Student: The target is a response regulatory domain-containing protein, and the binder is a nanobody.

Target sequence: MAKVMVVDDAYSDLQVMESILRSAGHEVVTYLDGEHLEEKIVVERPDVLLLDIVMPKRNGFDVLRGLRKDQRTKQTHVVVVSSKNQESDRLWGLKQGADEYLPKPFTAEQLLTAVRRFAR

Starting binder: QLQLVESGGGLVQAGGSLRLSCTASGSVYRMGWFRQGPGKEREFVAYIYVGSGITYYADSVKGRFTISRDNAKNTLYLQMNSLKSEDTAVYYCAATDLNYPSGTEVWGKGTRVTVSS

Backbone model:
């Protein structure tokens, strides 16, 4: 099982993802924004980050680029979770350094499959 | 301004059934039910993305609760069967405005469900 960090500014989406992941036996930590995310990753040491790209203070792609430039976090496994569901959005997300792209809405099985790649 | 009005809460015997309703004043992207029991943190119960119809259930309610939606009435339902004392809580409807799918969800005032032995 994995330690999963989830970053999404929508409380309901965080609760849904946390519930699915915990029911599958994962350890979960959640944040409502991407502020100081590099420091949070260093403290929590997650196996995978689920990152929503639409956030009010910092675009999730800006956050992702920041993680990839920081020596402490550049190897962190990242699944981008997004309501942007066009193929061009996916390709751009992967180009920005995401390991996986999960469009919203997703099924529980799709979420768990995306995380399973990074489970211990 | 998107507004949500819940109804259907009440006192019910263990093993019984209850149906909650939540009517939204405008178009919604996603809706769901959350609950907060005595001395507990608010927890996810059931949720739906309106367009796709994809639903989610908390493990504690799977097989007993069913979420559904009447699109014509803009109303979300939670059918609760085989109720247990641990289902006692204030049940909140939450929704995200269709015009702001990434936006902050709107919450209803809640409806109380009490399950007695």
């Amino acid at each position: 099982m994995a330690k999963v960090m989830v970053v999404d500014d929508a409380y309901s989406d965080l609760q849904v993802m946390e519930s699915i992941l915990r029911s599958a036996g994962h350890e979960v930590v959640t944040y409502l924004d991407g502020e100081h995310l590099e420091e949070k990753i260093v403290v929590e040491r997650p196996d995978v980050l689920l990152l929503d790209i639409v956030m009010p203070k910092r675009n999730g792609f800006d956050v992702l680029r920041g993680l990839r430039k920081d020596q402490r976090t550049k190897q962190t496994h990242v699944v981008v979770v997004s309501s942007k569901n066009q193929e061009s959005d996916r390709l751009w997300g992967l180009k920005q350094g995401a390991d996986e792209y999960l469009p919203k809405p997703f099924t529980a099985e799709q979420l768990l499959t995306a995380v399973r790649r990074f489970a211990r | 301004q998107l507004q949500l009005v819940e109804s259907g809460g009440g006192l019910v015997q263990a093993g019984g059934s209850l149906r909650l309703s939540c009517t939204a004043s405008g178009s919604v992207y996603r809706m769901g039910w959350f609950r907060q029991g005595p001395g507990k943190e608010r927890e996810f119960v059931a949720y739906i993305y309106v367009g796709s119809g994809i639903t989610y259930y908390a493990d504690s309610v799977k097989g007993r609760f069913t979420i559904s939606r009447d699109n014509a009435k803009n109303t979300l339902y939670l059918q609760m069967n085989s109720l247990k004392s641990e289902d006692t809580a204030v049940y909140y409807c939450a929704a995200t405005d269709l015009n702001y799918p990434s936006g902050t969800e709107v919450w209803g005032k809640g409806t109380r469900v009490t399950v007695s032995s």

Where do they meet?

Tutor: The structures and binding outcomes here are all predicted from modeled complexes, not measured. With each chain numbered sequentially, not by an antibody scheme, the site covers the target helix bearing Y11, S12, D13 and V16, plus loops around A10, V54 and P105. Each trial mutates the parent sequence, meaning the best binder so far.

Student: Consider Y47->N/S102->N. Binder Y47 hydrogen-bonds to target S12 and rests against S12 and V16, while binder S102 contacts target V54. Does this raise, lower, or preserve binding?

Tutor: It is predicted to lower it. No reliable pose emerges, but asparagine may be too small to replace the ring against the helix.

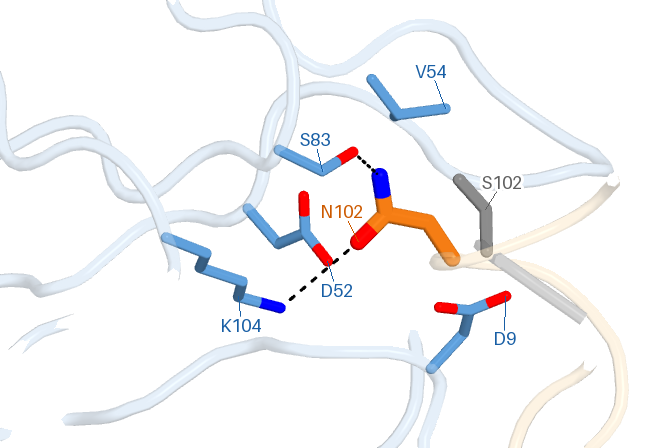
S102->N near target D9, D52, V54, S83 and K104, with the old side chain gray, the new one orange and target residues blue. Only one of the repeated predictions is pictured each time, with dashes for its possible hydrogen bonds; the text goes by what most predictions agree on, which may be fewer bonds.

Student: Does Y100->S/S102->T improve binding? Binder Y100 has no consistent partner, and S102 meets target V54.

Tutor: No, predicted binding worsens. The variant's placement is uncertain, and the contacts don't explain the loss.

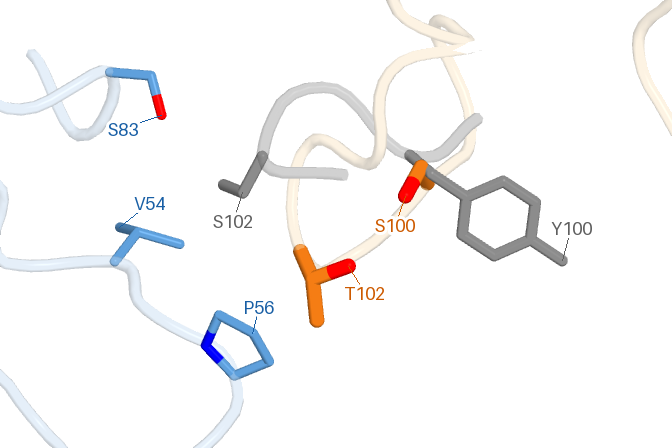
Y100->S/S102->T near target V54, P56 and S83.

Student: Binder R30 forms a salt bridge with target D13, and Y49 hydrogen-bonds to D13 while lying against target P105. Could R30->I/Y49->V weaken the interaction?

Tutor: Yes, it is expected to. The new contacts are unclear, but two hydrocarbon side chains would presumably leave D13's carboxylate without its polar partners.

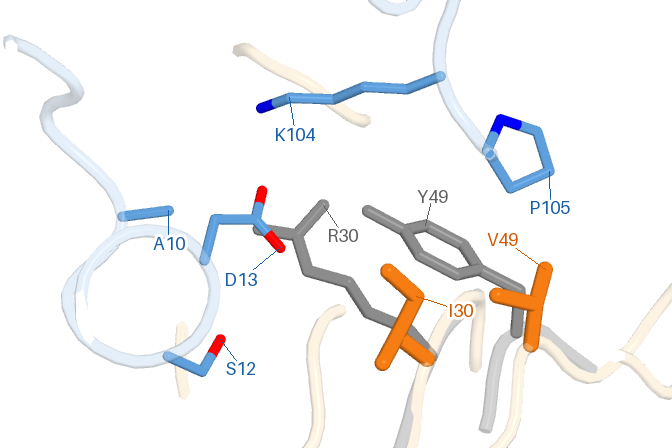
R30->I/Y49->V, overlaid on the parent's pose, near target D13, K104 and P105.

Student: Does binding get worse or better with Y29->F/I54->M? Binder Y29 grazes target S83 and K104, and I54 sits against target P105, F106 and T107.

Tutor: Worse, the prediction says, with no dependable pose. Flexible methionine may fit that loop poorly, though the lost tyrosine hydroxyl could also matter.

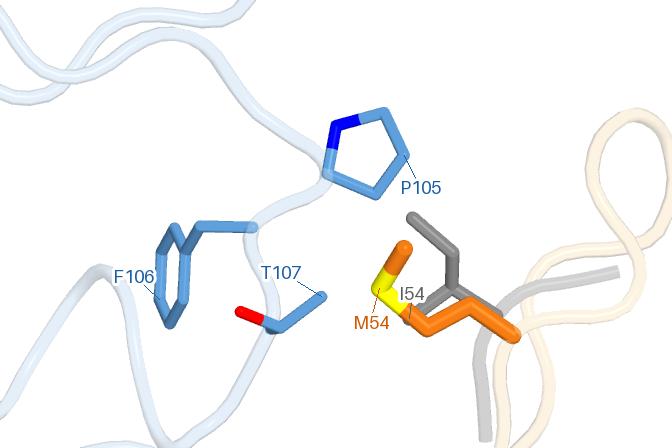
I54->M beside target P105, F106 and T107.

Student: Consider Y47->R/Y56->F. Binder Y47 covers target S12 and V16, while Y56 contacts target V16, I20 and F106 and hydrogen-bonds to F106's backbone. Is binding raised, lowered, or preserved?

Tutor: Lowered, in the model. The geometry is unresolved, but phenylalanine cannot make that hydrogen bond, and arginine may put charge beside nonpolar V16.

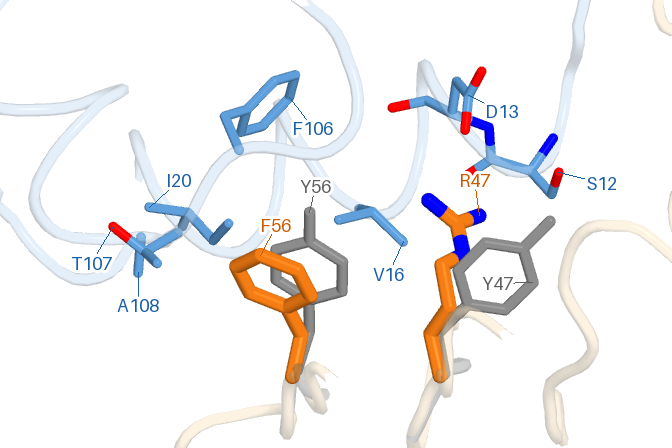
Y47->R/Y56->F, overlaid on the parent's pose, near target S12, V16, I20 and F106.

Student: Does Y47->W/Y56->S, at those same helix-facing tyrosines, improve binding?

Tutor: No, it is predicted to make binding worse. Without a trustworthy pose, I can only infer that tryptophan crowds the helix or serine leaves target V16 and I20 uncovered.

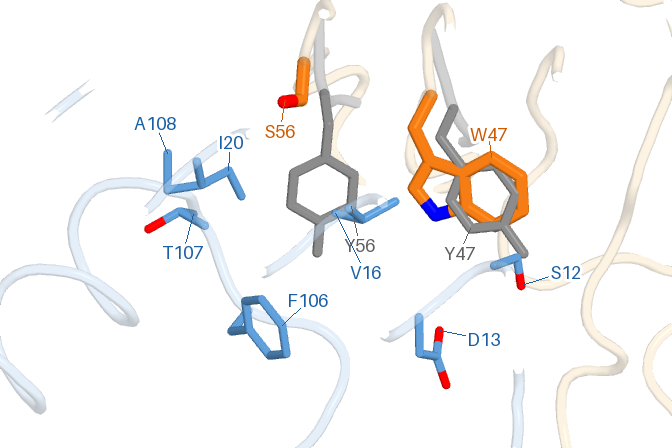
Y47->W/Y56->S near target S12, V16, I20 and F106.

Student: Could L98->E/S102->T weaken the interaction? Binder L98 makes no lasting contact, and S102 touches target V54.

Tutor: Unlikely; predicted binding stays similar, and the parent sequence is kept. E98 finds no steady partner either, while T102 only brushes target D9 and P56, suggesting that the V54 contact is dispensable.

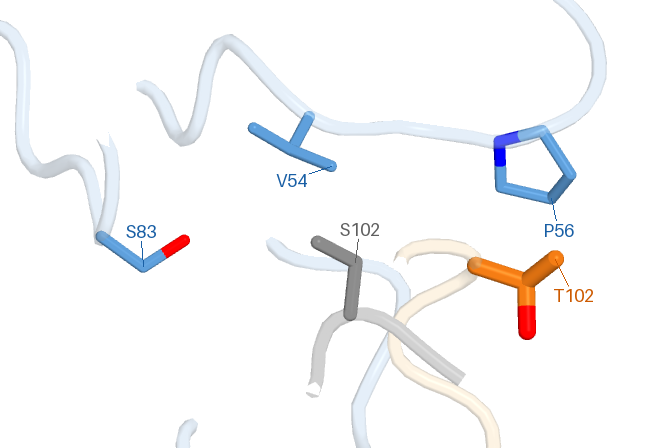
S102->T near target V54, P56 and S83.

Student: Is binding worse or better with S102->D/E105->L? Binder S102 meets target V54. Binder E105 lies against target A10, Y11 and S12, hydrogen-bonding to the backbone of the latter two and to S12's side chain.

Tutor: Most likely worse, by prediction. The pose is unsettled, but leucine would offer those polar groups only hydrocarbon, and the new aspartate may carry its own cost.

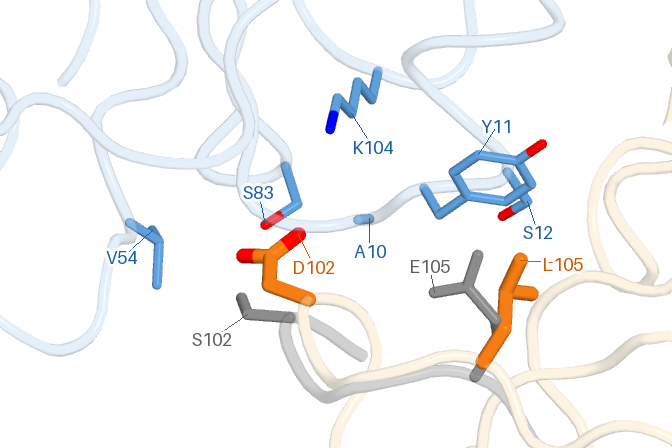
S102->D/E105->L, overlaid on the parent's pose, near target A10, Y11, S12 and V54.

Student: Consider Y49->N/I54->V. Both original residues lean on target P105, and Y49 also bonds to target D13. What happens to binding?

Tutor: It is predicted to fall. No clear pose results, though both replacements are smaller and may cover the proline less well.

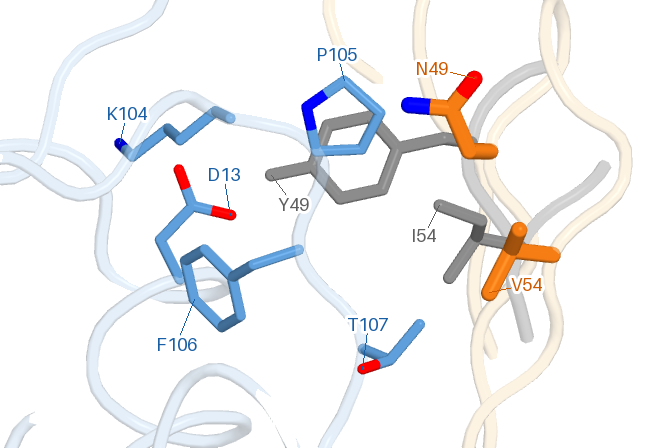
Y49->N/I54->V, overlaid on the parent's pose, near target D13, P105 and F106.

Student: Does I54->N/Y100->N improve binding? Binder I54 lines the target's P105 loop, while Y100 lacks a stable contact.

Tutor: No, computed binding is worse, and the placement is doubtful. Short, polar asparagine may suit that loop poorly, or Y100 may support the binder's own loop.

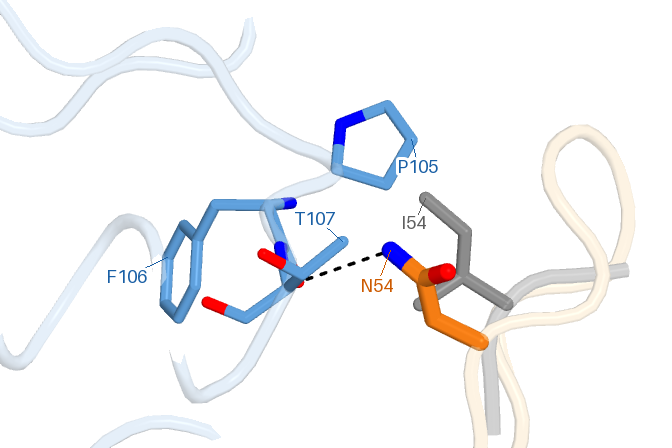
I54->N beside target P105, F106 and T107.

Student: Could S52->A/E105->D weaken the interaction? Binder S52 skims target P105, and binder E105 hydrogen-bonds to target Y11 and S12.

Tutor: Unlikely; it is predicted to strengthen it, and this becomes the parent sequence. A52 settles against the proline, while D105 keeps the hydrogen bonds. A methyl group suits proline's nonpolar ring, and a shorter carboxylate may cap the helix's start with less flexibility to lose. Either could explain the gain.

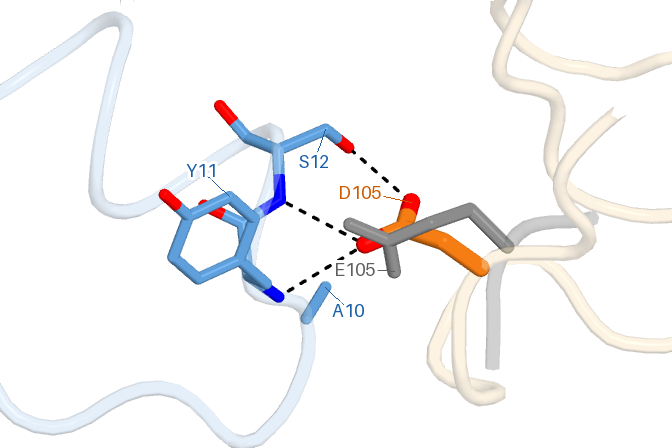
E105->D beside target A10, Y11 and S12.

Student: Does binding get worse or better with Y49->E/G103->Y? Binder Y49 engages target D13 and P105, and G103 just reaches target A10.

Tutor: Far worse, according to the prediction, with no credible pose. Glutamate may repel D13, and tyrosine may not fit where glycine sits.

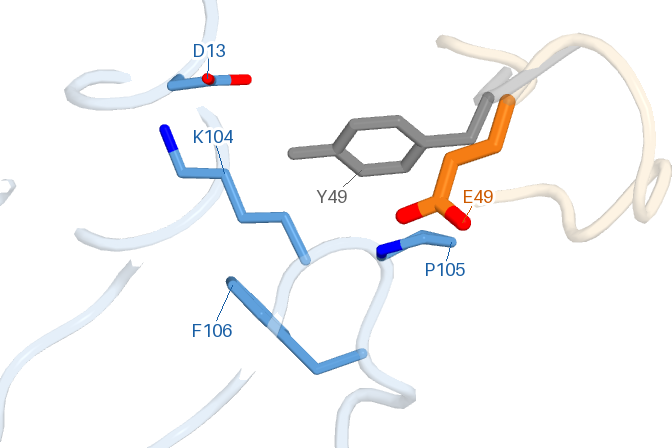
Y49->E, overlaid on the parent's pose, near target D13, K104, P105 and F106.

Student: Consider G103->S/T104->R. These binder residues lightly touch target A10 and D9, respectively. Does it raise, lower, or preserve binding?

Tutor: It preserves predicted binding, so the parent sequence stays. S103 has no regular partner, and R104 only grazes target D9 and P56, apparently without forming a salt bridge.

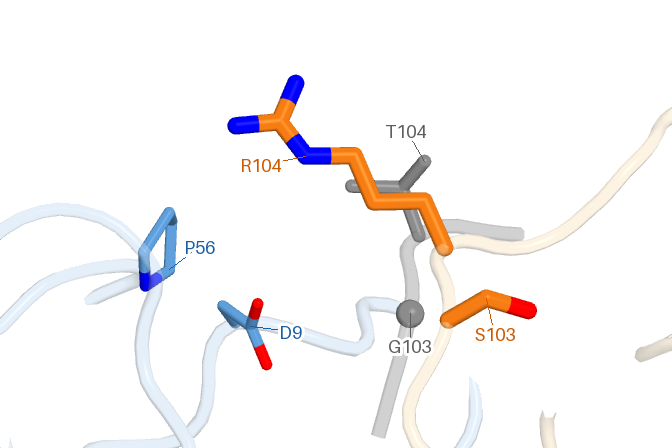
G103->S/T104->R near target D9 and P56.

Student: Does Y29->S/G103->S improve binding? Binder Y29 brushes target S83, K104 and P105, and G103 brushes target A10.

Tutor: Yes, in the model, and both mutations enter the parent sequence. Neither serine holds a target contact, and hydrogen bonds disappear from binder Y49 to target D13 and from binder S102 to target S83. The contacts don't explain this gain.

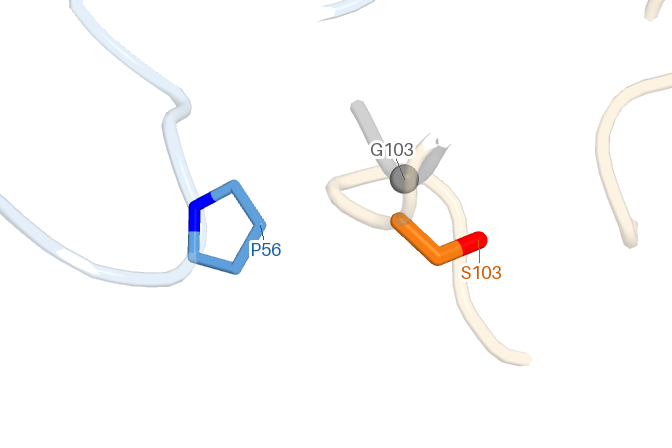
G103->S near target P56.

Student: Could R30->Y/Y47->F weaken the interaction? Binder R30 pairs with target D13, and Y47 hydrogen-bonds to target S12.

Tutor: Yes, predicted binding drops sharply. The new arrangement is uncertain, but removing both the positive charge and Y47's hydroxyl probably loosens the hold on the helix.

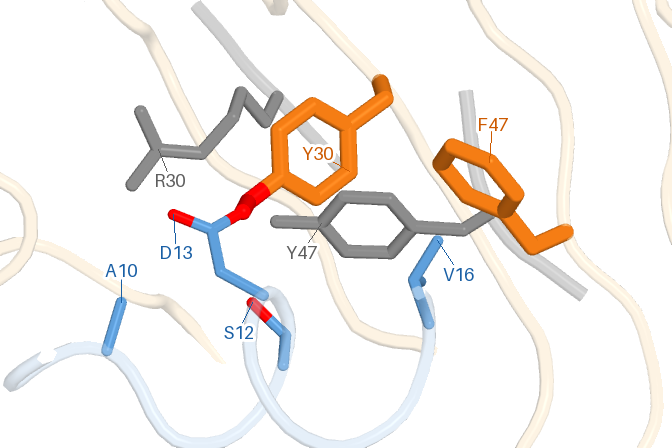
R30->Y/Y47->F near target A10, S12, D13 and V16.

Student: Is binding worse or better with I54->Q/D105->S? Binder I54 now rests on target P105, and binder D105 hydrogen-bonds to target Y11 and S12.

Tutor: Most likely neither, by prediction, so the parent sequence stands. S105 hardly reaches its partners, but Q54 contacts target P105, F106 and T107. Binder Y100 and S103 gain contacts with target V54 and D9, respectively, while binder F34 loses target Y11. Gains and losses may cancel.

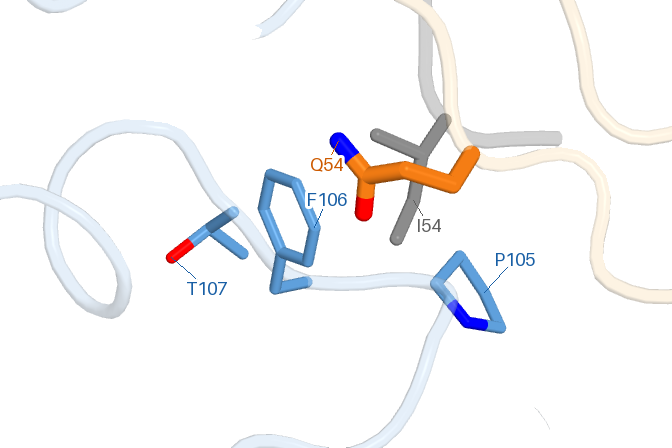
I54->Q beside target P105, F106 and T107.

Student: Consider T96->V/T104->R. Binder T96 has no persistent contact, and T104 skims target D9. Is binding raised, lowered, or preserved?

Tutor: Raised, in the prediction, making this the parent sequence. V96 lightly touches target A10 and S12, and R104 still only skims D9. Target Y11 gains packing from binder D105 and loses it from F34. Since T104->R also appears in a neutral pair, valine may be helping near the helix's start, but no trial isolates it.

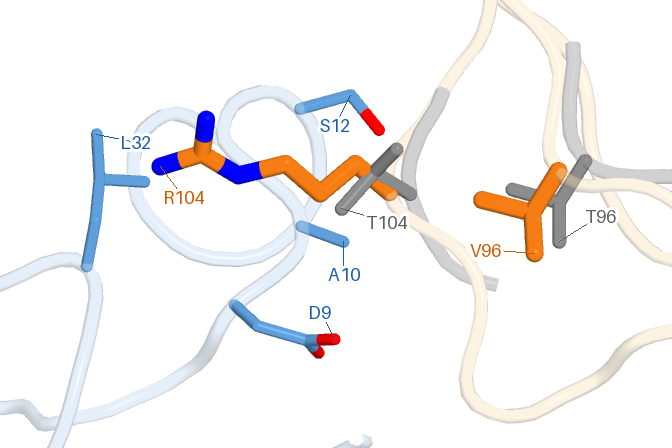
T96->V/T104->R near target D9, A10, S12 and L32.

Student: Does Y47->T/Y49->Q improve binding? Binder Y47 now hydrogen-bonds to target S12 and D13 and covers V16, while Y49 lies against target K104 and P105.

Tutor: No, it makes predicted binding much worse. No convincing pose remains, plausibly because losing both rings strips packing from the center of the interface.

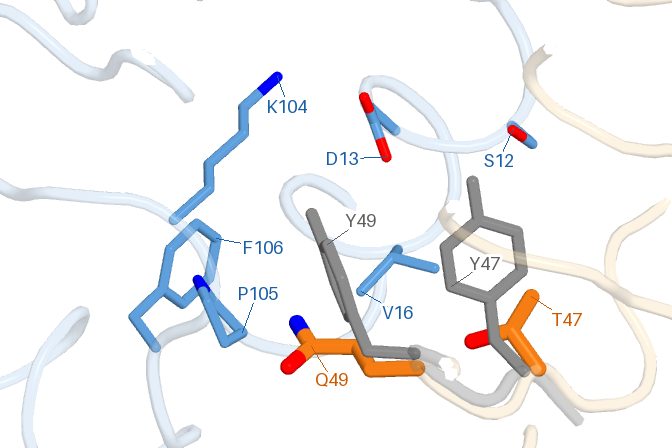
Y47->T/Y49->Q near target S12, D13, V16, K104 and P105.

Student: Which design comes out best overall?

Tutor: The one carrying Y29->S/S52->A/T96->V/G103->S/T104->R/E105->D. It is predicted to bind far better than the start, with moderate confidence in its modeled interface.

Final binder: QLQLVESGGGLVQAGGSLRLSCTASGSVSRMGWFRQGPGKEREFVAYIYVGAGITYYADSVKGRFTISRDNAKNTLYLQMNSLKSEDTAVYYCAAVDLNYPSSRDVWGKGTRVTVSS

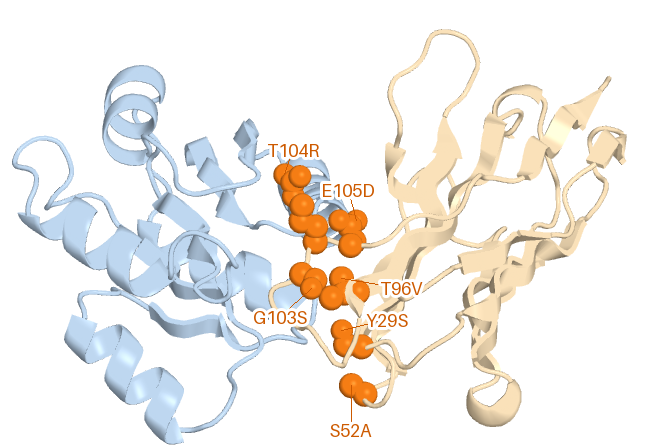
The final complex, with the target pale blue, the binder pale orange and side chains that differ from the start as orange spheres.

Student: So what does this target want from a binder?

Tutor: The predictions favor aromatic packing with well-placed polar partners. Binder R30 supplies a positive charge for target D13, despite lying near target K104. Binder Y47 and Y56 both cover target V16, with Y47 hydrogen-bonding to target S12 and D13, and Y56 to the backbone of target F106. Binder F34, F44 and W107 line the same helix, and D59 bonds to target S23.

Around target P105, they favor binder Y49's ring and isoleucine at 54, although glutamine is tolerated there in one pairing. Aspartate at binder 105 suits the backbone of target Y11 and S12. The gains come from pairs of mutations that mostly adjust the edges of the interface.

The predictions disfavor variants that replace binder R30, Y47, Y49 or Y56, including one placing an acid near target D13, and the variant with leucine at binder 105. Because every trial pairs two mutations, each single-position preference remains an inference.